# Substitutions in a minibinder against a Thermaceae head-tail adaptor protein

The target was the head-tail adaptor protein from Thermaceae.

Target sequence: MNNVLARIYTTKQRLDAGFRVDEIGALLLEQPAQLVSPTRPWERAAALEGIFSATLYVQSAEDLTPSDIAVTEDLASGQSRQWRILRHANSGPEWRLELASREVRRGP

Starting binder sequence: SLKDWPDIIFIEENKELLVKKLKESKDPEVKKALKKLQEIIKKAPDDPLIQFFLYYQLLNIYINPEPETIKKAIKIGEKILKEANQ

Predicted complex (target, then binder):
């Protein structure tokens, strides 16, 4: 069941002190998708340290191989979250995107 | 700032650069921590999130090489390895 509006992006890269830093680039796709919470114990351990994971299922003919960032807006609550796409798998029209994010530091 | 960009360690060239910079440290505690975390990384599953979390500990040491940060990074690395193998 689709529970988010997903916006899928490429990135633009730049360097900071020699490290690659990615910025949001082109929008590849905007459509409803299914976001699934993790079930593995070590994912819970990561979440206690402020690192969250999820899996996003997108039904699309678009080639999402170049995607790097997903922004998900929960359809029920309106809550948005930005994710790094760590891994892509495609089986027919279904894309499985493995996501991670870090707790965003709030200002003073 | 590098601490405000937590996904940089998923980029393979950044992982190599981070390790290189830690090897250049003159602090024996940083060098000891690098060796310990590299052992953990080698034993850990080749799962992107697990690898991300482990390299993130190396990044934390690089950014702030204080004894408390180093001790915490090693303890978190050991905990993640233990949880990943259950």
């Amino acid at each position: 069941m689709n529970n988010v509006l997903a916006r899928i992006y490429t990135t633009k890269q730049r360097l900071d002190a020699g490290f690659r830093v990615d910025e949001i680039g082109a929008l590849l796709l905007e459509q409803p998708a299914q976001l699934v919470s993790p079930t593995r114990p070590w994912e819970r351990a990561a979440a206690l340290e402020g690192i969250f994971s999820a899996t996003l299922y997108v039904q699309s003919a678009e080639d999402l191989t170049p995607s790097d960032i997903a922004v998900t807006e929960d359809l029920a609550s309106g809550q948005s979250r930005q994710w790094r796409i760590l891994r892509h798998a495609n089986s027919g029209p279904e894309w499985r995107l493995e996501l991670a994010s870090r707790e965003v530091r709030r200002g003073p | 700032s590098l601490k405000d960009w937590p996904d940089i360690i998923f980029i393979e060239e950044n992982k190599e650069l981070l390790v290189k910079k830690l090897k250049e440290s003159k602090d024996p505690e940083v060098k000891k921590a690098l060796k310990k975390l590299q052992e953990i990384i080698k034993k850990a599953p080749d799962d992107p999130l697990i690898q991300f979390f482990l390299y993130y500990q190396l990044l934390n040491i690089y950014i702030n090489p204080e004894p408390e940060t180093i001790k915490k990074a090693i303890k978190i690395g050991e905990k993640i390895l233990k949880e990943a193998n259950q």

All structures and binding outcomes here were estimated by computation, and none was measured.

## The start of helix 3 and the N-terminal region

The first mutant combined I11D and L49M. The binder's I11, in a loop, lay against target R20, while L49, in helix 3, met target W42, S53 and L86. The pair had essentially no effect on predicted binding, and the starting design remained the running best. D11 only grazed target Q13 and R20, whereas M49 kept the leucine's partners, suggesting that one medium-sized nonpolar side chain could stand in for the other.

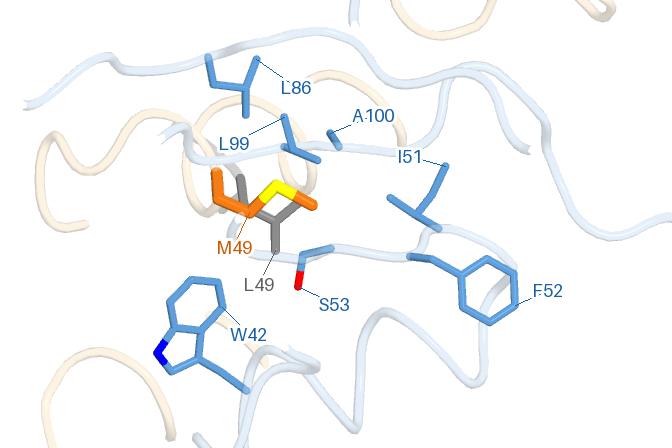
L49M near target W42, S53 and L86, with the old side chain in gray, the new one in orange and target residues in blue. The close-ups each come from a single predicted structure, whose polar contacts are dashed; the text goes by what most predictions agree on, which may be fewer bonds.

L17Y and L49E replaced a helix 1 leucine that touched target G18 and F19 and the leucine beside target W42, S53 and L86. According to the prediction, they made the binder worse at holding the target. Neither new side chain could be placed reliably. Burying a carboxylate among largely nonpolar neighbors is usually costly, but the tyrosine may also have contributed.

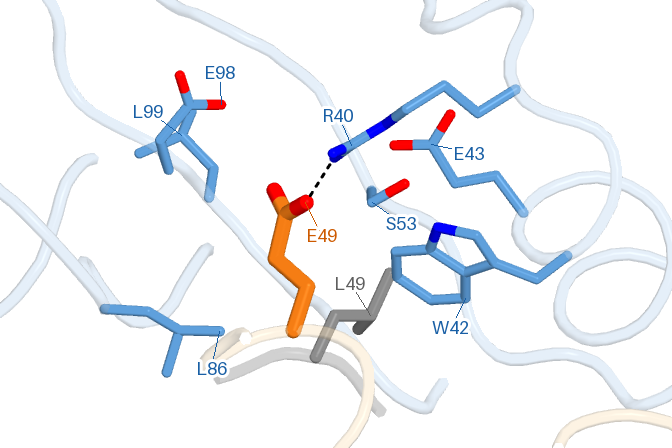
L49E, shown with target R40, W42, E43, L86 and E98.

K21I removed a binder lysine that rested on target F19, and P48Q removed a helix 3 proline that lay against target L86 and R87. Computed binding deteriorated sharply versus the running best. The modelled arrangement was too uncertain for contacts to explain the loss.

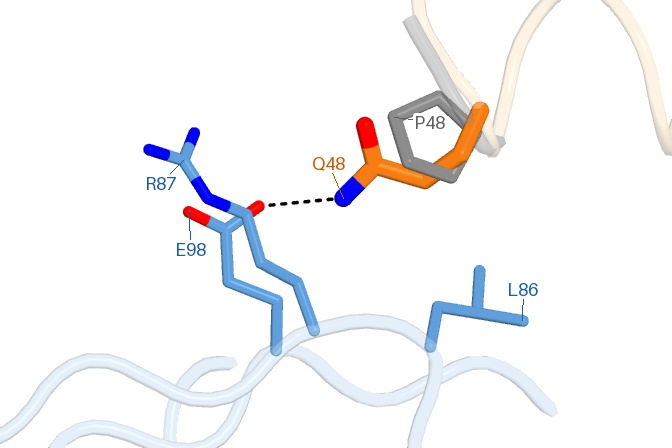
P48Q beside target L86, R87 and E98.

I9F changed a loop residue with no persistent target contact, and L49F again replaced the leucine touching target W42, S53 and L86. This mutant was predicted to come out ahead of the running best, and both substitutions were carried forward. F9 reached target F19. F49 settled between target helix residues E43 and A46 and strand residues I51, F52, S53, L86 and A100, while binder I80 gained contact with target W42. The ring at position 49 probably filled a pocket that leucine had occupied only partly, although either substitution could have helped.

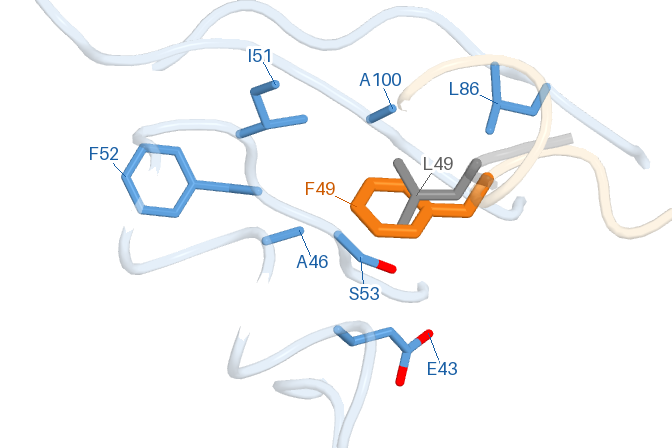
L49F among target E43, A46, I51, F52, S53, L86 and A100.

## The middle of helix 3

F9I took away the ring on target F19, and F53N replaced a ring that covered target A46 and I51. With these substitutions, predicted binding went down. I9 made no lasting contact, N53 retained only target I51, and binder I80 separated from target W42. Lost nonpolar coverage at either site could account for the decline.

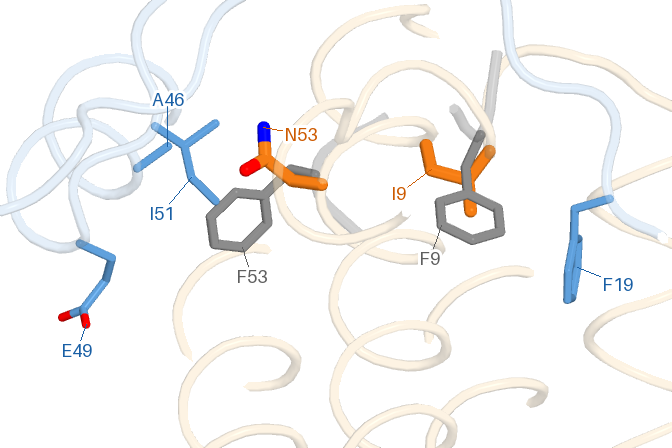
F53N and F9I with target F19, A46, E49 and I51.

F52Y and Y56H were made together. Binder F52 had touched target I51 and A100, while Y56 had touched target I51 and R102 and hydrogen-bonded to the arginine. Their modelled effect was to improve binding, and the mutant became the running best. Y52 added target L86 to its partners, and H56 kept both neighbors without the hydrogen bond. Broader coverage of the target strands may have helped, but the two contributions were not separated.

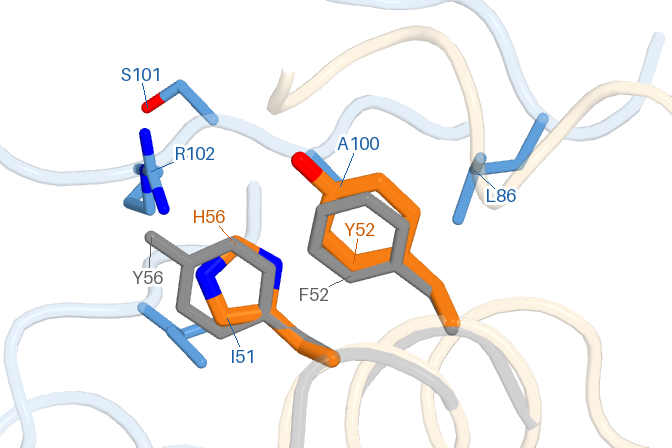
F52Y and Y56H with target I51, L86, A100 and R102.

F53Y added a hydroxyl to the ring lying on target A46, E49 and I51, and K72N replaced a helix 4 lysine that formed a salt bridge with target E49. The prediction was a binder less able to hold the target. Y53 kept those neighbors and hydrogen-bonded to the backbone of target A45, but N72 had no stable partner and binder H56 lost target R102. The new hydrogen bond apparently did not repay the losses.

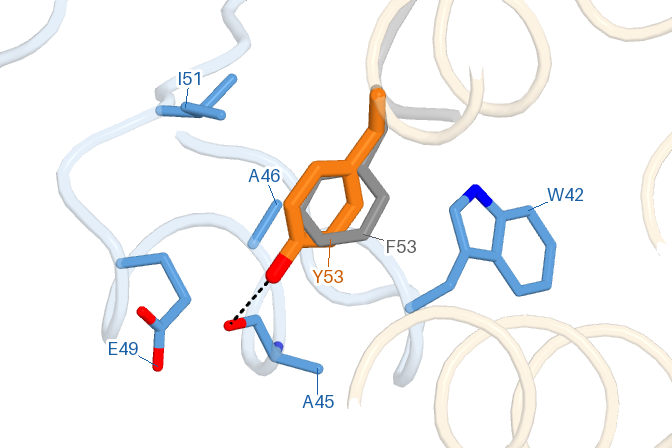
F53Y near target A45, A46, E49 and I51.

## Position 49 and the surface around target L86

F49I replaced the ring seated between the target's helix and strands, and Y52F removed the hydroxyl from the residue on target I51, L86 and A100. Predicted binding fell far below that of the running best. I49 reached only target S53 and L86, whereas binder F52 kept the tyrosine's partners and added target S101. This pointed to an underfilled pocket as the likelier cause.

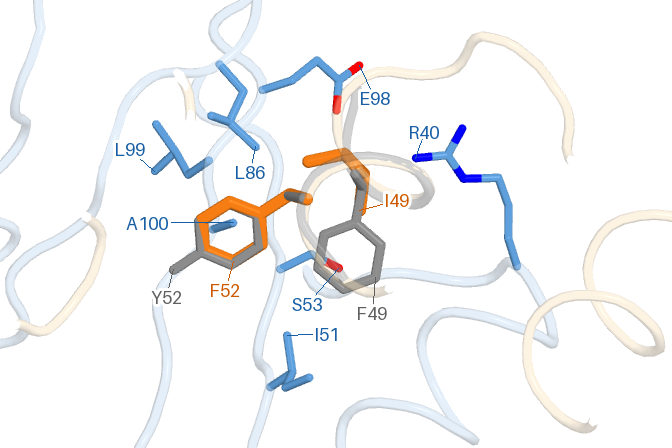
F49I and Y52F with target I51, S53, L86 and A100.

S1A altered the binder's first residue, which had no regular target partner, while F49L returned the pocket residue to leucine. The mutant was expected to finish far behind the running best. A1 merely brushed target D16, and L49 fell back to target W42, S53 and L86. Because the terminal change involved so little of the interface, the result strongly suggested that the phenylalanine mattered.

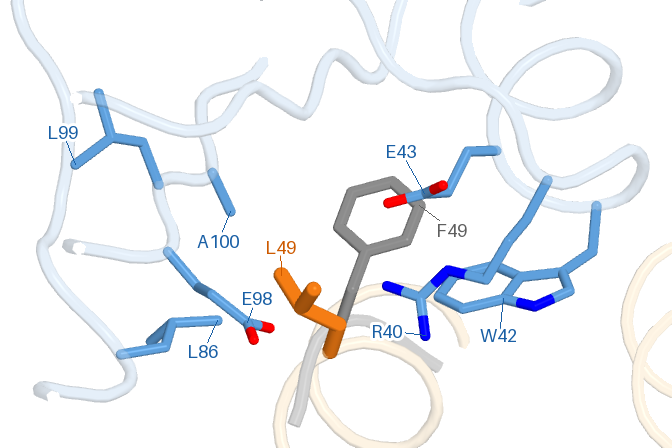
F49L near target W42, E43, L86 and A100.

P6K changed a loop proline in faint contact with target R102, and F49I again exchanged the ring in the pocket. Modelled binding went down steeply. K6 formed a salt bridge with target E103, but I49 touched only target W42, S53 and L86, and the binder shifted on the target. A peripheral charge pair seemed unable to make up for the missing ring.

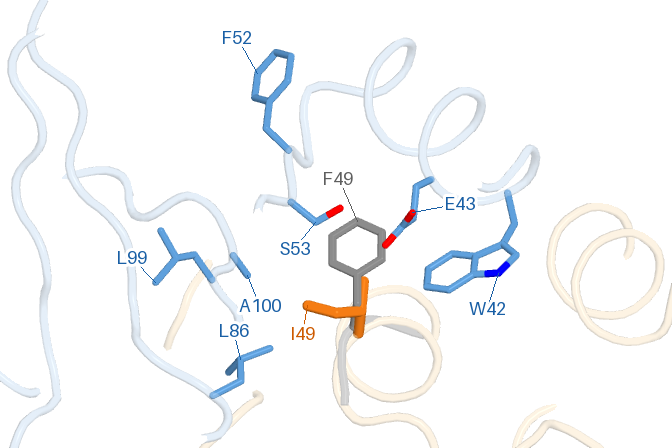
F49I with target W42, S53, L86 and A100.

D47E lengthened a binder loop aspartate that formed salt bridges with target R40 and R87, and F49N replaced the pocket ring with a small amide. Their computed effect was a large reduction in binding. E47 kept only the bridge to target R40. N49 touched target W42 and L86 and hydrogen-bonded to the backbone of target L99, probably a poor exchange for burying an aromatic ring. The lost salt bridge may have added to the cost.

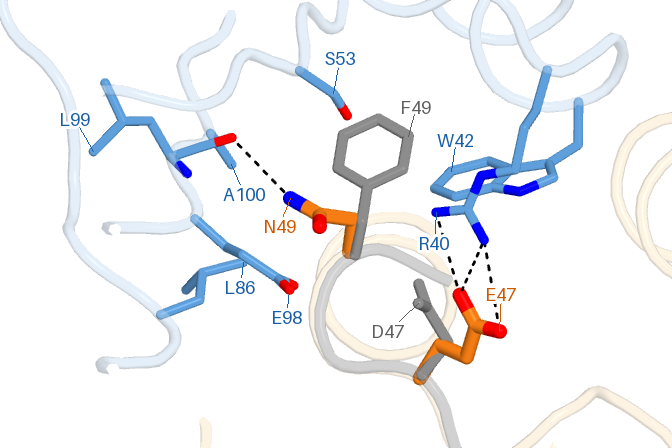
F49N and D47E with target R40, W42, L86 and L99.

## Contacts along helices 1, 3 and 4

L18A shortened a helix 1 leucine that skimmed target F19, and E83P replaced a helix 4 glutamate lying against target W42. According to the prediction, the binder became much worse at holding the target. A18 still skimmed target F19, but neither P83 nor binder I80 stayed on target W42. Proline lacks the backbone hydrogen-bond donor that a helix needs and may have disturbed the end of helix 4, although L18A could also have loosened the binder's fold.

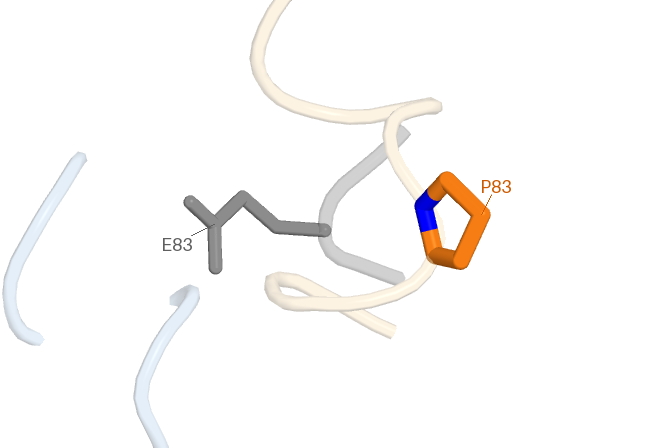
E83P with the old binder laid onto the new pose and no target residue near enough to draw.

P6E replaced the proline at the edge of target R102, and Y52R replaced the ring covering target I51, L86 and A100. Predicted binding deteriorated greatly versus the running best. E6 sat against the like-charged target E103. R52 kept target A100 and hydrogen-bonded to the backbone of target S101 but left I51 and L86, while binder H56 lost its partners. Both charge repulsion and reduced nonpolar contact were plausible causes.

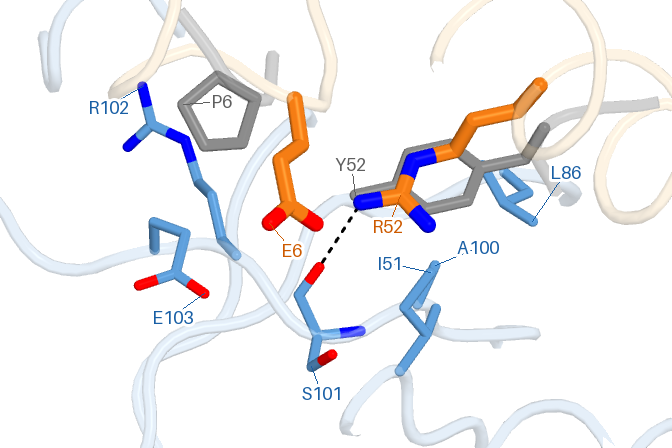
Y52R and P6E with target I51, L86, A100, S101 and E103.

P48Q and F49V changed adjacent binder residues, the proline on target L86 and R87 and the phenylalanine in the pocket. The calculation placed this mutant far behind the running best. Q48 made only slight contact with the proline's partners, V49 reached just target W42 and L86, and the binder moved. Valine was presumably too short for the pocket, and the proline may also have helped to shape the start of helix 3.

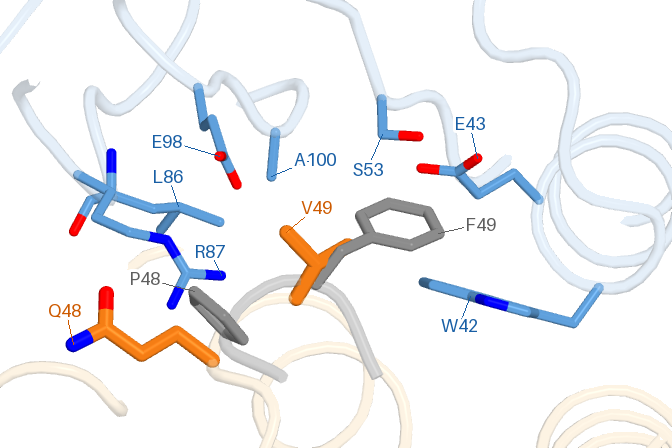
F49V and P48Q near target W42, L86, R87 and A100.

F10Y modified a loop ring resting on target R84, and L17P replaced the leucine on target G18 and F19. With both in place, expected binding went down. Y10 stayed on target R84, while P17 kept target F19 but lost G18. The contacts changed little, so strain from a proline in helix 1 was a possible explanation.

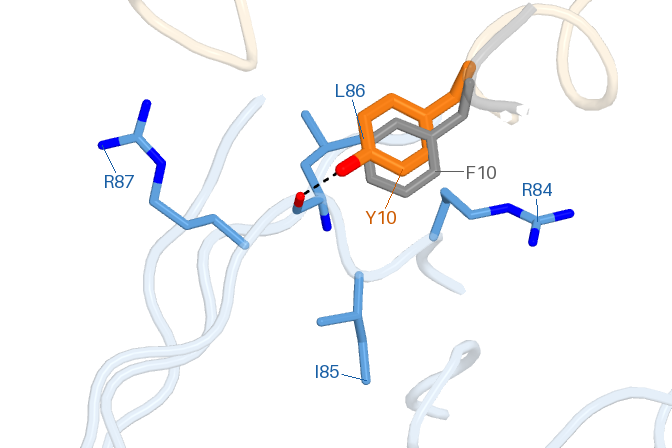
F10Y beside target R84, I85, L86 and R87.

L18Y enlarged the leucine that lightly met target F19, and F53H put a more polar ring in place of the one on target A46, E49 and I51. Together they greatly reduced predicted binding relative to the running best. No dependable placement emerged, which left the cause open, although the result agreed with the earlier losses in mutants with a more polar position 53.

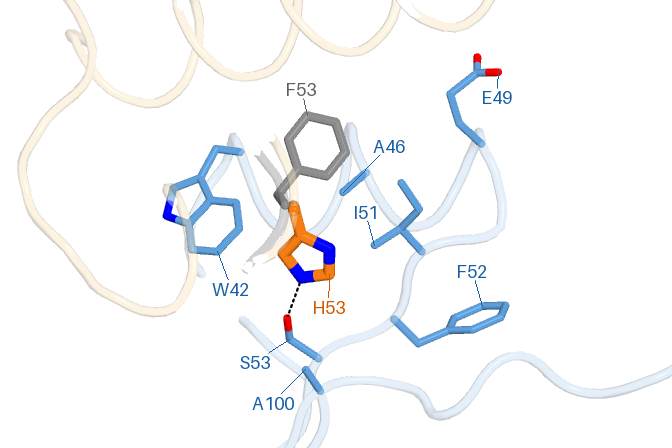
F53H with target W42, A46, E49 and I51.

## Near target R20 and R102

I11P replaced the loop isoleucine on target R20, and I50L replaced the helix 3 isoleucine on target W42. The binder was predicted to be no better or worse at holding the target, and neither substitution was kept. P11 touched target R20 and D22, and L50 stayed on target W42. The binder shifted, and new contacts near its N terminus may have offset those that helix 3 lost with target I51 and E49.

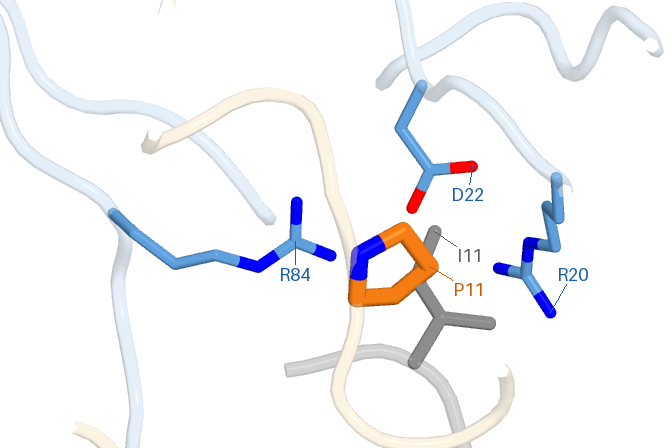
I11P near target R20, D22 and R84.

P6K and I11D introduced charges in place of the proline grazing target R102 and the isoleucine on target R20. Computed binding held steady, and the running best was retained. K6 found no consistent partner, while D11 formed a salt bridge with target R20. Such surface pairs often yield little because both charges are already well solvated, which may have been the case here.

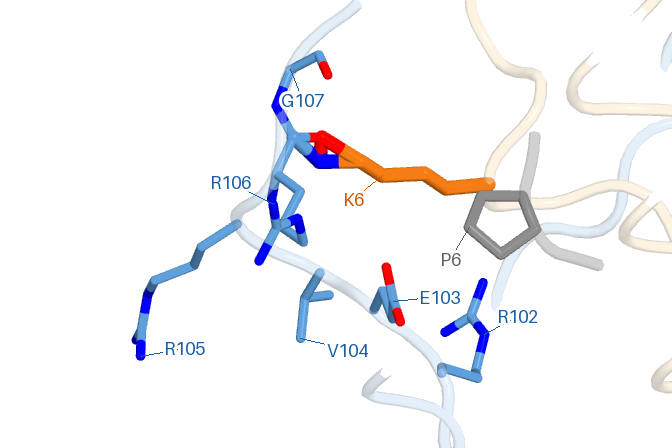
P6K alongside target R102, E103, V104 and R105.

L2A, near the binder's N terminus, and N60D, in helix 3, changed residues that had no sustained contact with the target. The mutant was predicted to come out ahead of the running best and replaced it. A2 remained free of the target, whereas D60 formed a salt bridge with target R102, and binder Y52 gained target S101. The charge pair was the likelier source of the gain, perhaps because it steadied an arginine already lying against binder H56, but N60D was not tried alone.

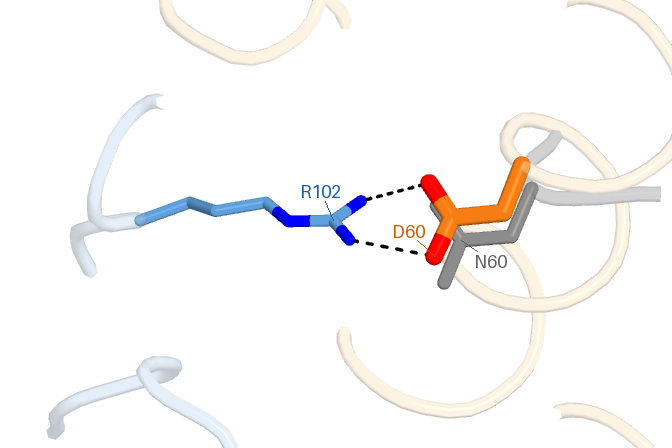
N60D with target R102.

## The whole interface

The best design overall carried L2A, I9F, L49F, F52Y, Y56H and N60D. Its predicted binding was far better than that of the starting design, and its interface was modelled with confidence.

Final binder sequence: SAKDWPDIFFIEENKELLVKKLKESKDPEVKKALKKLQEIIKKAPDDPFIQYFLYHQLLDIYINPEPETIKKAIKIGEKILKEANQ

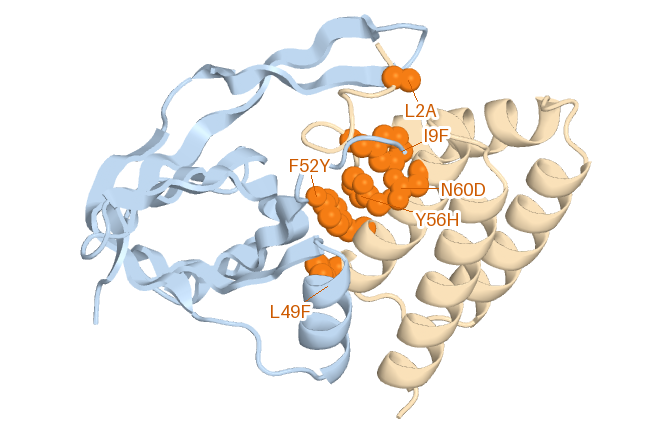
The final complex, with the target in pale blue, the binder in pale orange and side chains that differ from the start as orange spheres.

## What this target wants from a binder

The predictions most consistently favored phenylalanine at binder position 49, in the pocket lined by target E43, A46, I51, F52, S53, L86 and A100. Around it they favored a ring-rich face on helix 3, with Y52 on the target strands, F53 on target A46 and I51, and H56 on target R102. The preferred design also set acidic side chains against target arginines, D47 with R40 and R87 and D60 with R102, and kept P48 on target L86 and R87.

Two target aromatics provided further anchorage in the model. Target F19 was surrounded by mostly nonpolar binder residues, including W5, F9, L17, L18 and Y62, and target W42 was covered by binder I50, I80, E83 and A84. Binder position 11 appeared tolerant, accepting aspartate or proline.

Because substitutions came in pairs, advice on single positions remains an inference. With that limit, the predictions disfavored smaller aliphatic or polar replacements for binder F49, more polar residues at position 53, glutamine at 48, arginine at 52, an acid beside target E103, and proline within helices 1 and 4. New hydrogen bonds or salt bridges did not rescue predicted binding when the ring at position 49 or 52 was removed.